A phenylalanine on a helix of the target, liver fatty acid binding protein from Plakobranchidae, stood out in a site that also took in neighbouring strands and loops. The binder was a nanobody, and each mutant was compared with the parent sequence, meaning the best design up to that point. None of these nanobodies was made or assayed, and all structures and binding effects are predictions.

Target sequence: MNPAFFGTWKLDKSRSTGKEAFAKAMGVPDEKFAIFDKLELTVTIAPEGSDYKYGFEFAGGPTTQSTSYIVTIGKPIEVTALDGSKAELVLNVEGDTVKESYTTDRGNWTTTRTVSGNEMTLVSVAGDAKLTQVLVKA

Starting nanobody: QWQLVESGGGLVQAGGSLRLSCTASGFTLSKYLNGWYRQTAGNEREWVAFILIKTLAVYADSVKGRFTISRDNAKNTVYLQMNSLKPEDTAVYYCAAMKLQDTDWDHWGQGTPVTVSS

The predicted pose of the binder on its target:
Amino acid sequence: MNPAFFGTWKLDKSRSTGKEAFAKAMGVPDEKFAIFDKLELTVTIAPEGSDYKYGFEFAGGPTTQSTSYIVTIGKPIEVTALDGSKAELVLNVEGDTVKESYTTDRGNWTTTRTVSGNEMTLVSVAGDAKLTQVLVKA
Amino acid sequence: QWQLVESGGGLVQAGGSLRLSCTASGFTLSKYLNGWYRQTAGNEREWVAFILIKTLAVYADSVKGRFTISRDNAKNTVYLQMNSLKPEDTAVYYCAAMKLQDTDWDHWGQGTPVTVSS
Repeated sequence: MNPAFFGTWKLDKSRSTGKEAFAKAMGVPDEKFAIFDKLELTVTIAPEGSDYKYGFEFAGGPTTQSTSYIVTIGKPIEVTALDGSKAELVLNVEGDTVKESYTTDRGNWTTTRTVSGNEMTLVSVAGDAKLTQVLVKA
Repeated sequence: QWQLVESGGGLVQAGGSLRLSCTASGFTLSKYLNGWYRQTAGNEREWVAFILIKTLAVYADSVKGRFTISRDNAKNTVYLQMNSLKPEDTAVYYCAAMKLQDTDWDHWGQGTPVTVSS
């Protein structure tokens, strides 16, 4: 994995596009989406031997919830969403790009990560819906 | 068999406090997103506060800093601590439990009225 991905990254929600369409494609009702959209997200990516540690911190004002997993390139792992639902993640590296494939019983999506300077761009695709998100290095 | 029962509503003066409780029977609250809604006469229900599966909570802007949602898993009960109450907080308060990915709320309470007098 390109070392430019390592560090702590904060989601800039003002630069997200396609949030509503992507949420609808994943079967998330409008009022649940509004609740989720109040959360702040911090992502940490670090080397862990020959593997990688992904950390996620969600903040709802004074309260936070964090989770992490160890990811081996090409190896399926189970991840748990905020609502307790399960997904299978396979992470692959293609040059300077990280590609994540998520498989769930309710729908599948892919996320492509790229880094330029202090910004990480995430492009998530589920069917015809496309979500673009920008994370800024903390 | 699946029930949510609210309690703790009543009449309170502005600046006062109330603690609402919502106890589940027939299912485990901690497996769901738990929330409070409120409804004033002639208006749609509005969400007030949610607690996610663990401890993460989110609040509507109108109640942030004054209300606190919490859950006691041993009692299968979610609470709404309401401080610094204002007349605008007068409503019927509803408890709900749902999975984030479901299209509708799975379970609703019947509501507990709260009146805040000036």

Residues are numbered sequentially along each chain, not by an antibody scheme. In the starting model, the binder's CDR2 lay against target I35, L39, L82, D83 and the strand from T63 to Q65, while CDR3 reached target P29, K32 and R106.

## L56→Y

The interface after L56→Y was predicted to be less stable, and the starting design remained the parent sequence. Binder L56, in CDR2, had nestled among target L39, F58, A59, T64 and Q65. The tyrosine mutant could not be placed reliably on the target, so its contacts were unknown. A long, rigid ring with a polar tip may have fitted poorly in the space that held leucine.

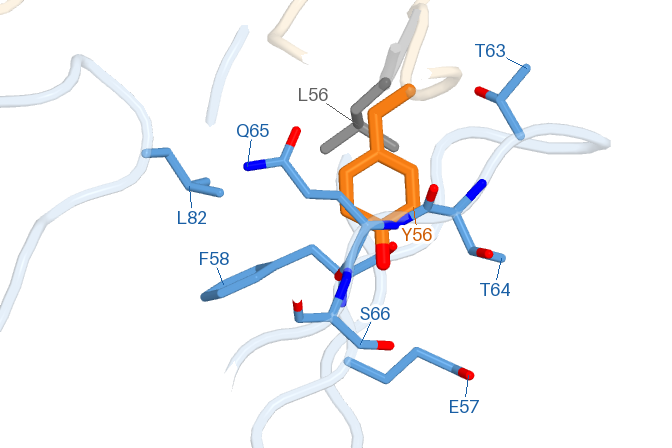
L56→Y overlaid on the parent pose, with the old side chain in gray, the new one in orange and target residues including F58, T64, Q65 and L82 in blue. Here and below, any dashes link polar atoms that lie close in one sampled model; the text goes by what most predictions agree on, which may be fewer bonds.

## A57→T

The computed ranking placed A57→T above the parent sequence, and the mutation was carried forward. Alanine at this CDR2 position had held target T63 through a backbone hydrogen bond. Threonine kept that bond and added a side-chain hydrogen bond and close contact with the same residue, plausibly because its hydroxyl and methyl groups suited a neighbouring threonine. Elsewhere, binder L33 gained contact with target D83, and binder L100 met target V28 and F36 while losing its backbone bond to target K32.

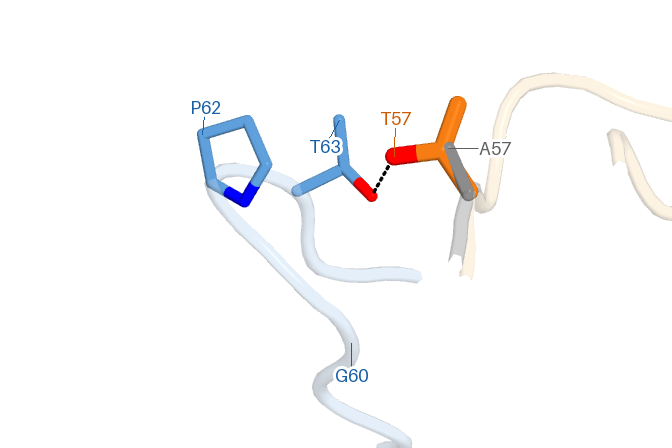
A57→T beside target G60, P62 and T63.

## L56→A

Within the binder, L56→A sharply decreased predicted affinity and was not kept. In the parent sequence, the leucine touched target L39, F58, A59, T63, T64, Q65 and L82. No dependable bound arrangement emerged with alanine. Its methyl group probably could not bridge these separate stretches of the target, a role on which this parent seemed to depend.

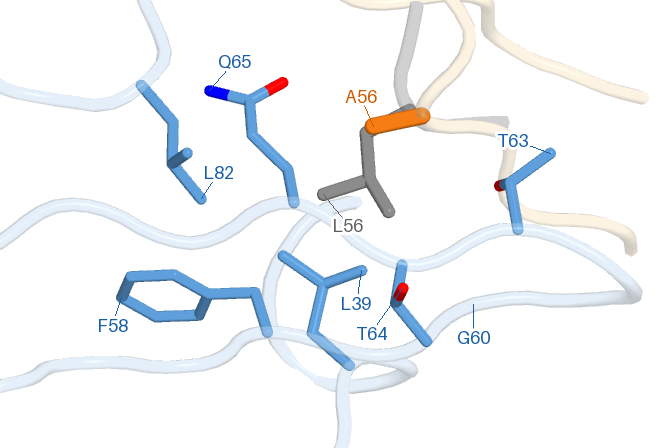
L56→A overlaid on the parent pose, among target residues including L39, F58, Q65 and L82.

## T57→G

The modelled interface was less stable after T57→G, so threonine stayed. Glycine preserved the backbone hydrogen bond to target T63 but gave up the side-chain bond and packing there. Binder L56 also lost touch with target L82. The missing side chain could account for the decline, and glycine's flexibility may have loosened this part of CDR2 as well.

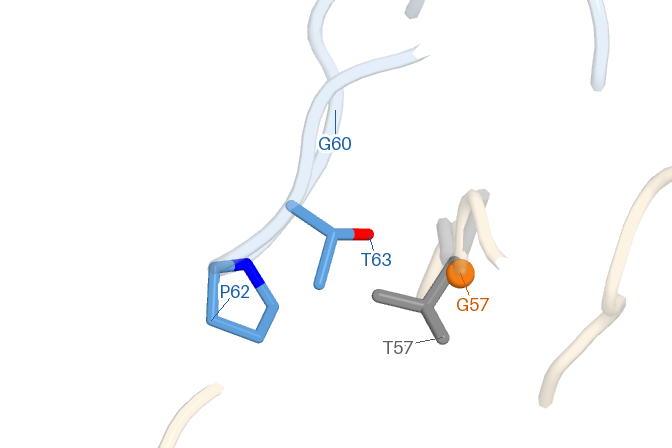
T57→G with target G60, P62 and T63.

## L100→W

The prediction put L100→W about level with the parent sequence, and leucine was retained. Both side chains at this CDR3 position rested against target V28, F36 and D83, although binder L52 lost its contact with target L82 in the mutant. The patch apparently had room for a larger hydrophobic group, but the indole found no new partner.

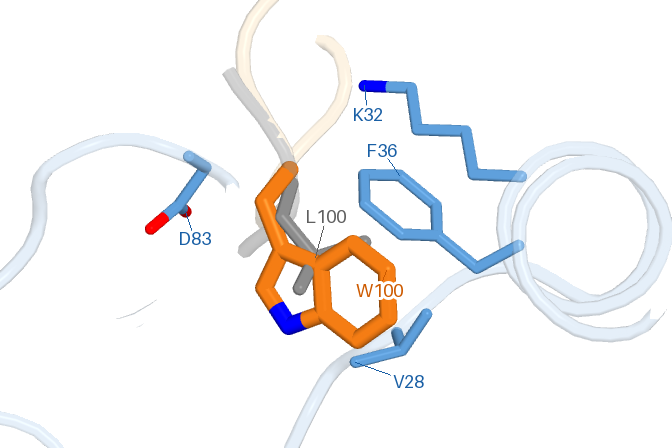
L100→W against target V28, K32, F36 and D83.

## V58→Y

The V58→Y change greatly lowered the binder's expected affinity and was dropped. Binder V58, in CDR2, had made a compact hydrophobic contact with target L39. With tyrosine there, the model gave no trustworthy placement of the nanobody. Crowding was a likely cause, since a phenol ring needs far more room than valine.

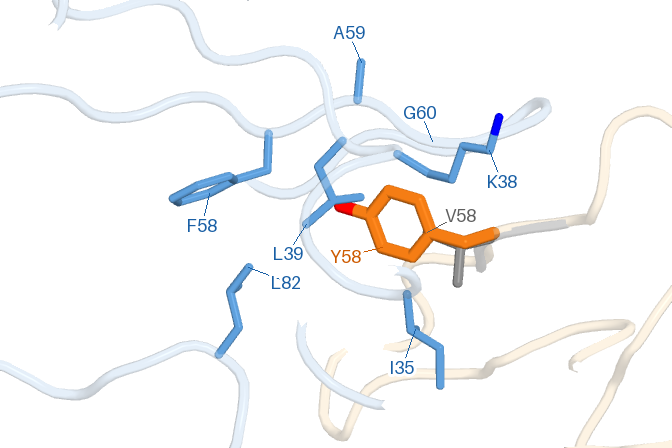
V58→Y superimposed on the parent pose, near target residues including I35, K38, L39 and F58.

## Y59→E + D102→E

After Y59→E + D102→E, the interface was predicted to be about as stable as before, and neither mutation was kept. Binder Y59 in CDR2 had only grazed target K38, and its replacement brushed target K38, G61 and P62. In CDR3, binder D102 had been in faint contact with target K32, and glutamate added an equally faint one with target R106. Binder T57 gained a backbone-to-backbone hydrogen bond with target G61, while binder L52 lost target L82. Both positions seemed peripheral, though opposing effects could have cancelled.

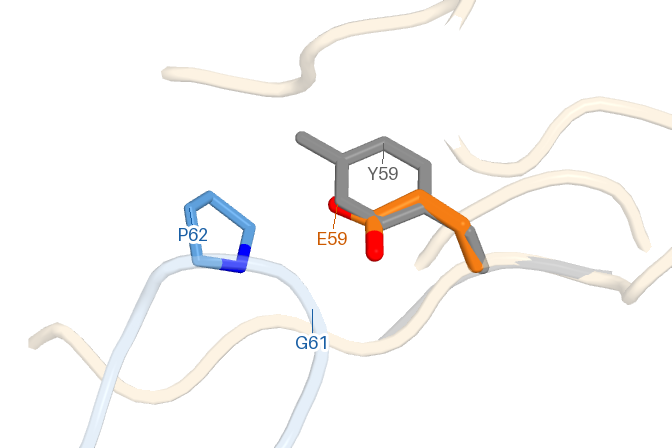
Y59→E next to target G61 and P62.

## T55→V

T55→V ranked roughly even with the parent sequence in the calculation and was not carried forward. Threonine at this CDR2 position had skimmed target T63 and Q65, whereas the similarly shaped but nonpolar valine settled against Q65. However, binder K54 lost its own contact with target Q65, and binder L52 parted from target L82. The gain and losses may have offset one another.

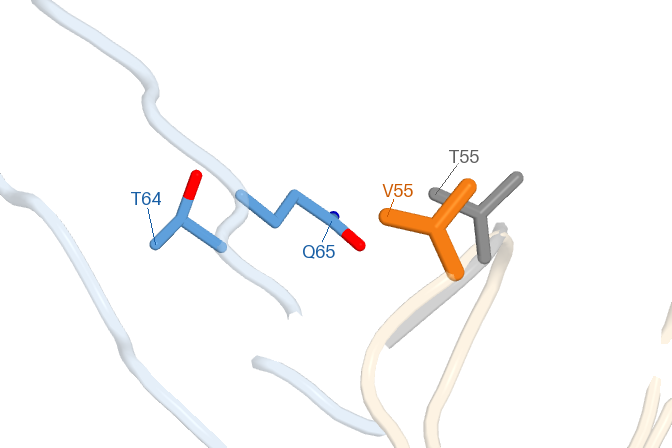
T55→V alongside target T64 and Q65.

## L33→I

Within CDR1, L33→I caused a large fall in predicted affinity, and leucine stayed. Binder L33 had lain against target F36 and D83, but isoleucine held no lasting contact with the target. The losses spread, as binder W47, I53 and L56 came away from target I35, D83 and L82, respectively. New backbone hydrogen bonds from binder L100 and D102 to target K32 did not compensate. The two side chains are isomers, so shape was the likely cause: branching nearer the backbone may have spoiled the fit and shifted neighbouring residues.

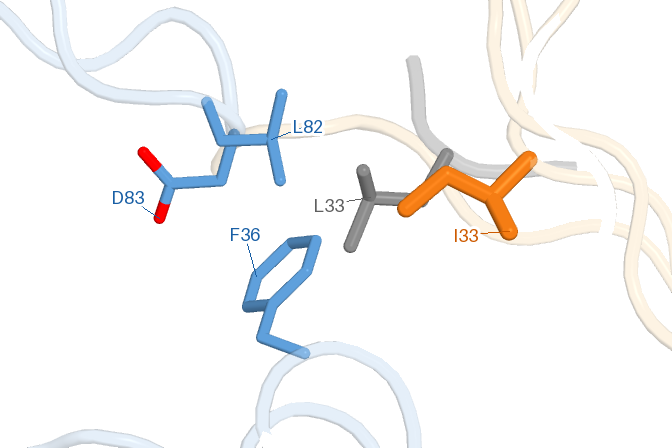
L33→I with target F36, L82 and D83.

## L52→F

The interface after L52→F was predicted to be more stable, and this mutant became the parent sequence. Leucine at this CDR2 position had touched target F36 and L82. Phenylalanine kept both and also reached target L39, so its broad ring probably filled the hydrophobic space between helix and loops more completely. Binder D102 also gained a salt bridge with target R106, while binder L56 lost contact with target T63.

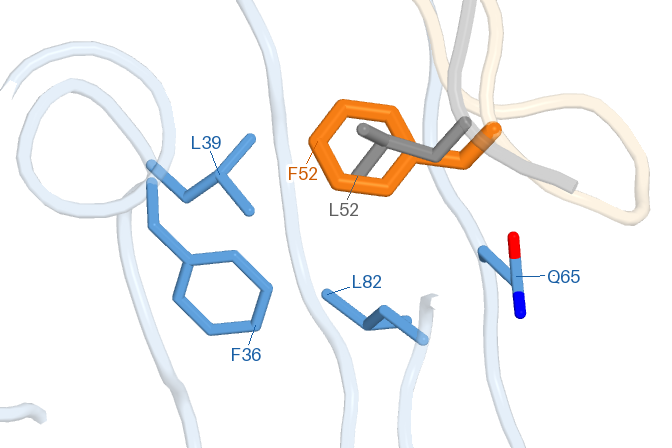
L52→F among target F36, L39, Q65 and L82.

## L56→A with F52 in place

The computed ranking put L56→A far below the new parent sequence, which was retained. Binder L56 had contacted target L39, F58, A59, T64, Q65 and L82, and the alanine mutant again had no well-defined position on the target. Although binder F52 also touched target L39 and L82, it apparently could not make up for the missing leucine in this background.

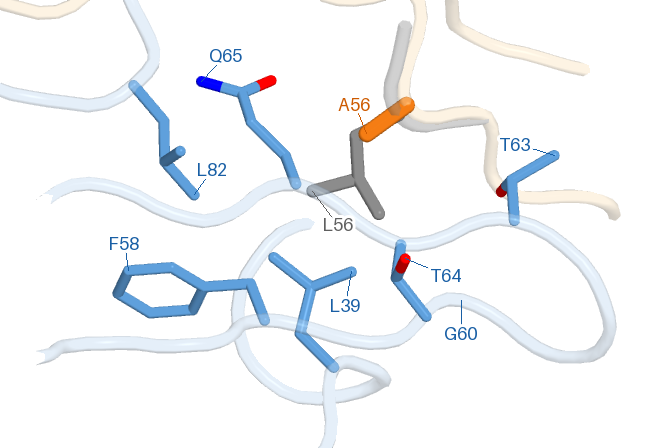
L56→A laid onto the parent pose, with target residues including L39, F58, T64 and L82.

## V58→W

V58→W steeply reduced the binder's modelled affinity and was discarded. Valine had sat against target L39, while the tryptophan complex was too uncertain for its contacts to be read. Together with the tyrosine result, this suggested that the space at binder position 58 was too tight for a large aromatic side chain.

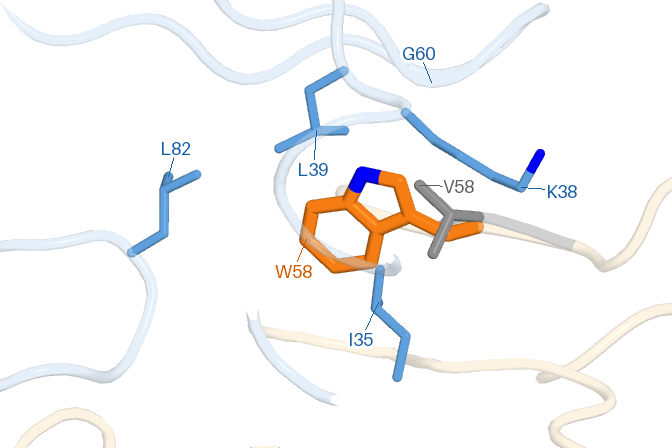
V58→W overlaid on the parent pose, near target I35, K38, L39, G60 and L82.

## T57→A + Q101→Y

The predicted interface was more stable after T57→A + Q101→Y, and both mutations were carried forward. In CDR3, binder Q101 had hydrogen-bonded to the backbone of target M26 and touched target G27 and R106. Tyrosine lay across target M26, G27, V28 and R106 and formed a hydrogen bond with R106, while the salt bridge from binder D102 to that arginine disappeared. In CDR2, alanine kept only the backbone bond to target T63.

The ring's wider contact was the likelier source of the gain, since threonine had earlier outranked alanine at position 57. Neither mutation was tried alone on this parent, however, so the credit could not be assigned.

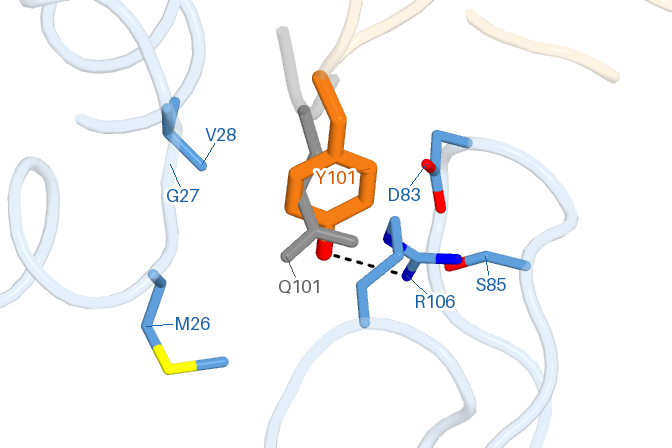
Q101→Y with target residues including M26, G27, V28 and R106.

## L56→A with A57 and Y101 in place

In this binder, L56→A left predicted affinity essentially unchanged, and the parent sequence kept its leucine. That side chain had reached target L39, F58, A59, T63, T64, Q65 and L82. Alanine touched only target T64 and Q65, with a backbone hydrogen bond to the latter. Nearby, binder I53 gained contact with target L82 and G84, and binder K54 hydrogen-bonded to the backbone of target S66.

The same mutation had been very costly in earlier parents. With A57 and Y101 present, CDR2 may have been freer to resettle, or CDR3 may have held the complex more securely, but the contacts did not distinguish these explanations.

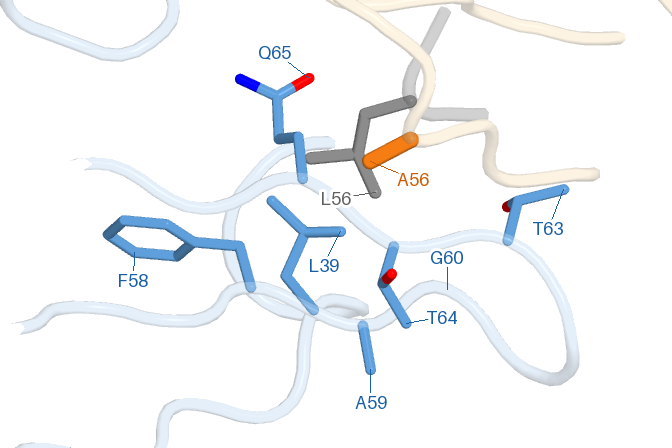
L56→A amid target residues including L39, F58, T64 and Q65.

## I53→V

The calculation placed I53→V about level with the parent sequence, so isoleucine remained. Both side chains at this CDR2 position leaned on target D83, and no other contact changed. The extra carbon of isoleucine appeared to contribute little.

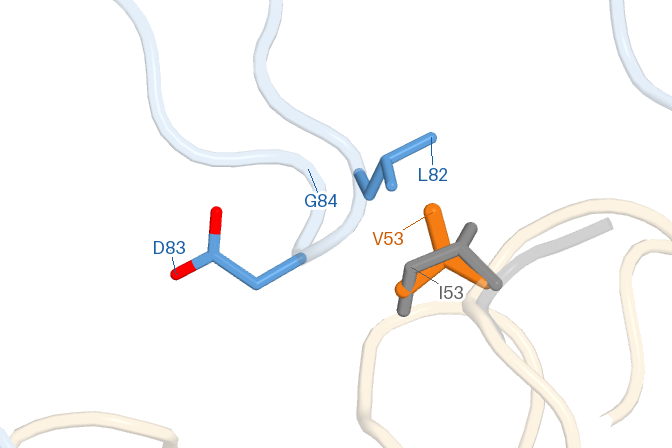
I53→V beside target L82, D83 and G84.

## The resulting design

The best design was the T57→A + Q101→Y mutant, which was predicted to bind far better than the starting nanobody. Because position 57 had returned to alanine, it differed from the start only by L52→F + Q101→Y. Its interface was modelled with confidence.

Final nanobody: QWQLVESGGGLVQAGGSLRLSCTASGFTLSKYLNGWYRQTAGNEREWVAFIFIKTLAVYADSVKGRFTISRDNAKNTVYLQMNSLKPEDTAVYYCAAMKLYDTDWDHWGQGTPVTVSS

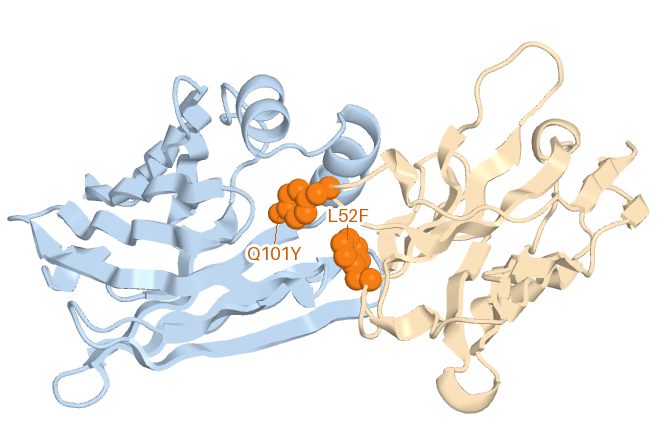
The whole final complex, with the target in pale blue, the binder in pale orange and the changed side chains, F52 and Y101, as orange spheres.

The predictions favored a binder that covered the hydrophobic surface formed by target F36, L39 and L82 with closely fitted side chains: phenylalanine at binder position 52, leucine at 33 and 56, and a compact valine at 58. Binder position 57 held target T63 through its backbone, and threonine outranked both alanine and glycine there in single mutants. In CDR3, leucine or tryptophan at 100 covered target V28 and F36, and the best design laid a tyrosine at 101 against target M26 to V28 and R106. That model also had binder W47 and F50 against target I35, and salt bridges from binder D61 and D106 to target K38 and K32, respectively, though none of these was varied.

The changes tried at binder positions 53, 55, 59 and 102 made little predicted difference. The predictions argued against large aromatics at 58, tyrosine at 56, isoleucine at 33 and glycine at 57. Alanine at 56 was tolerated only in the best design's background, which left leucine the safer choice.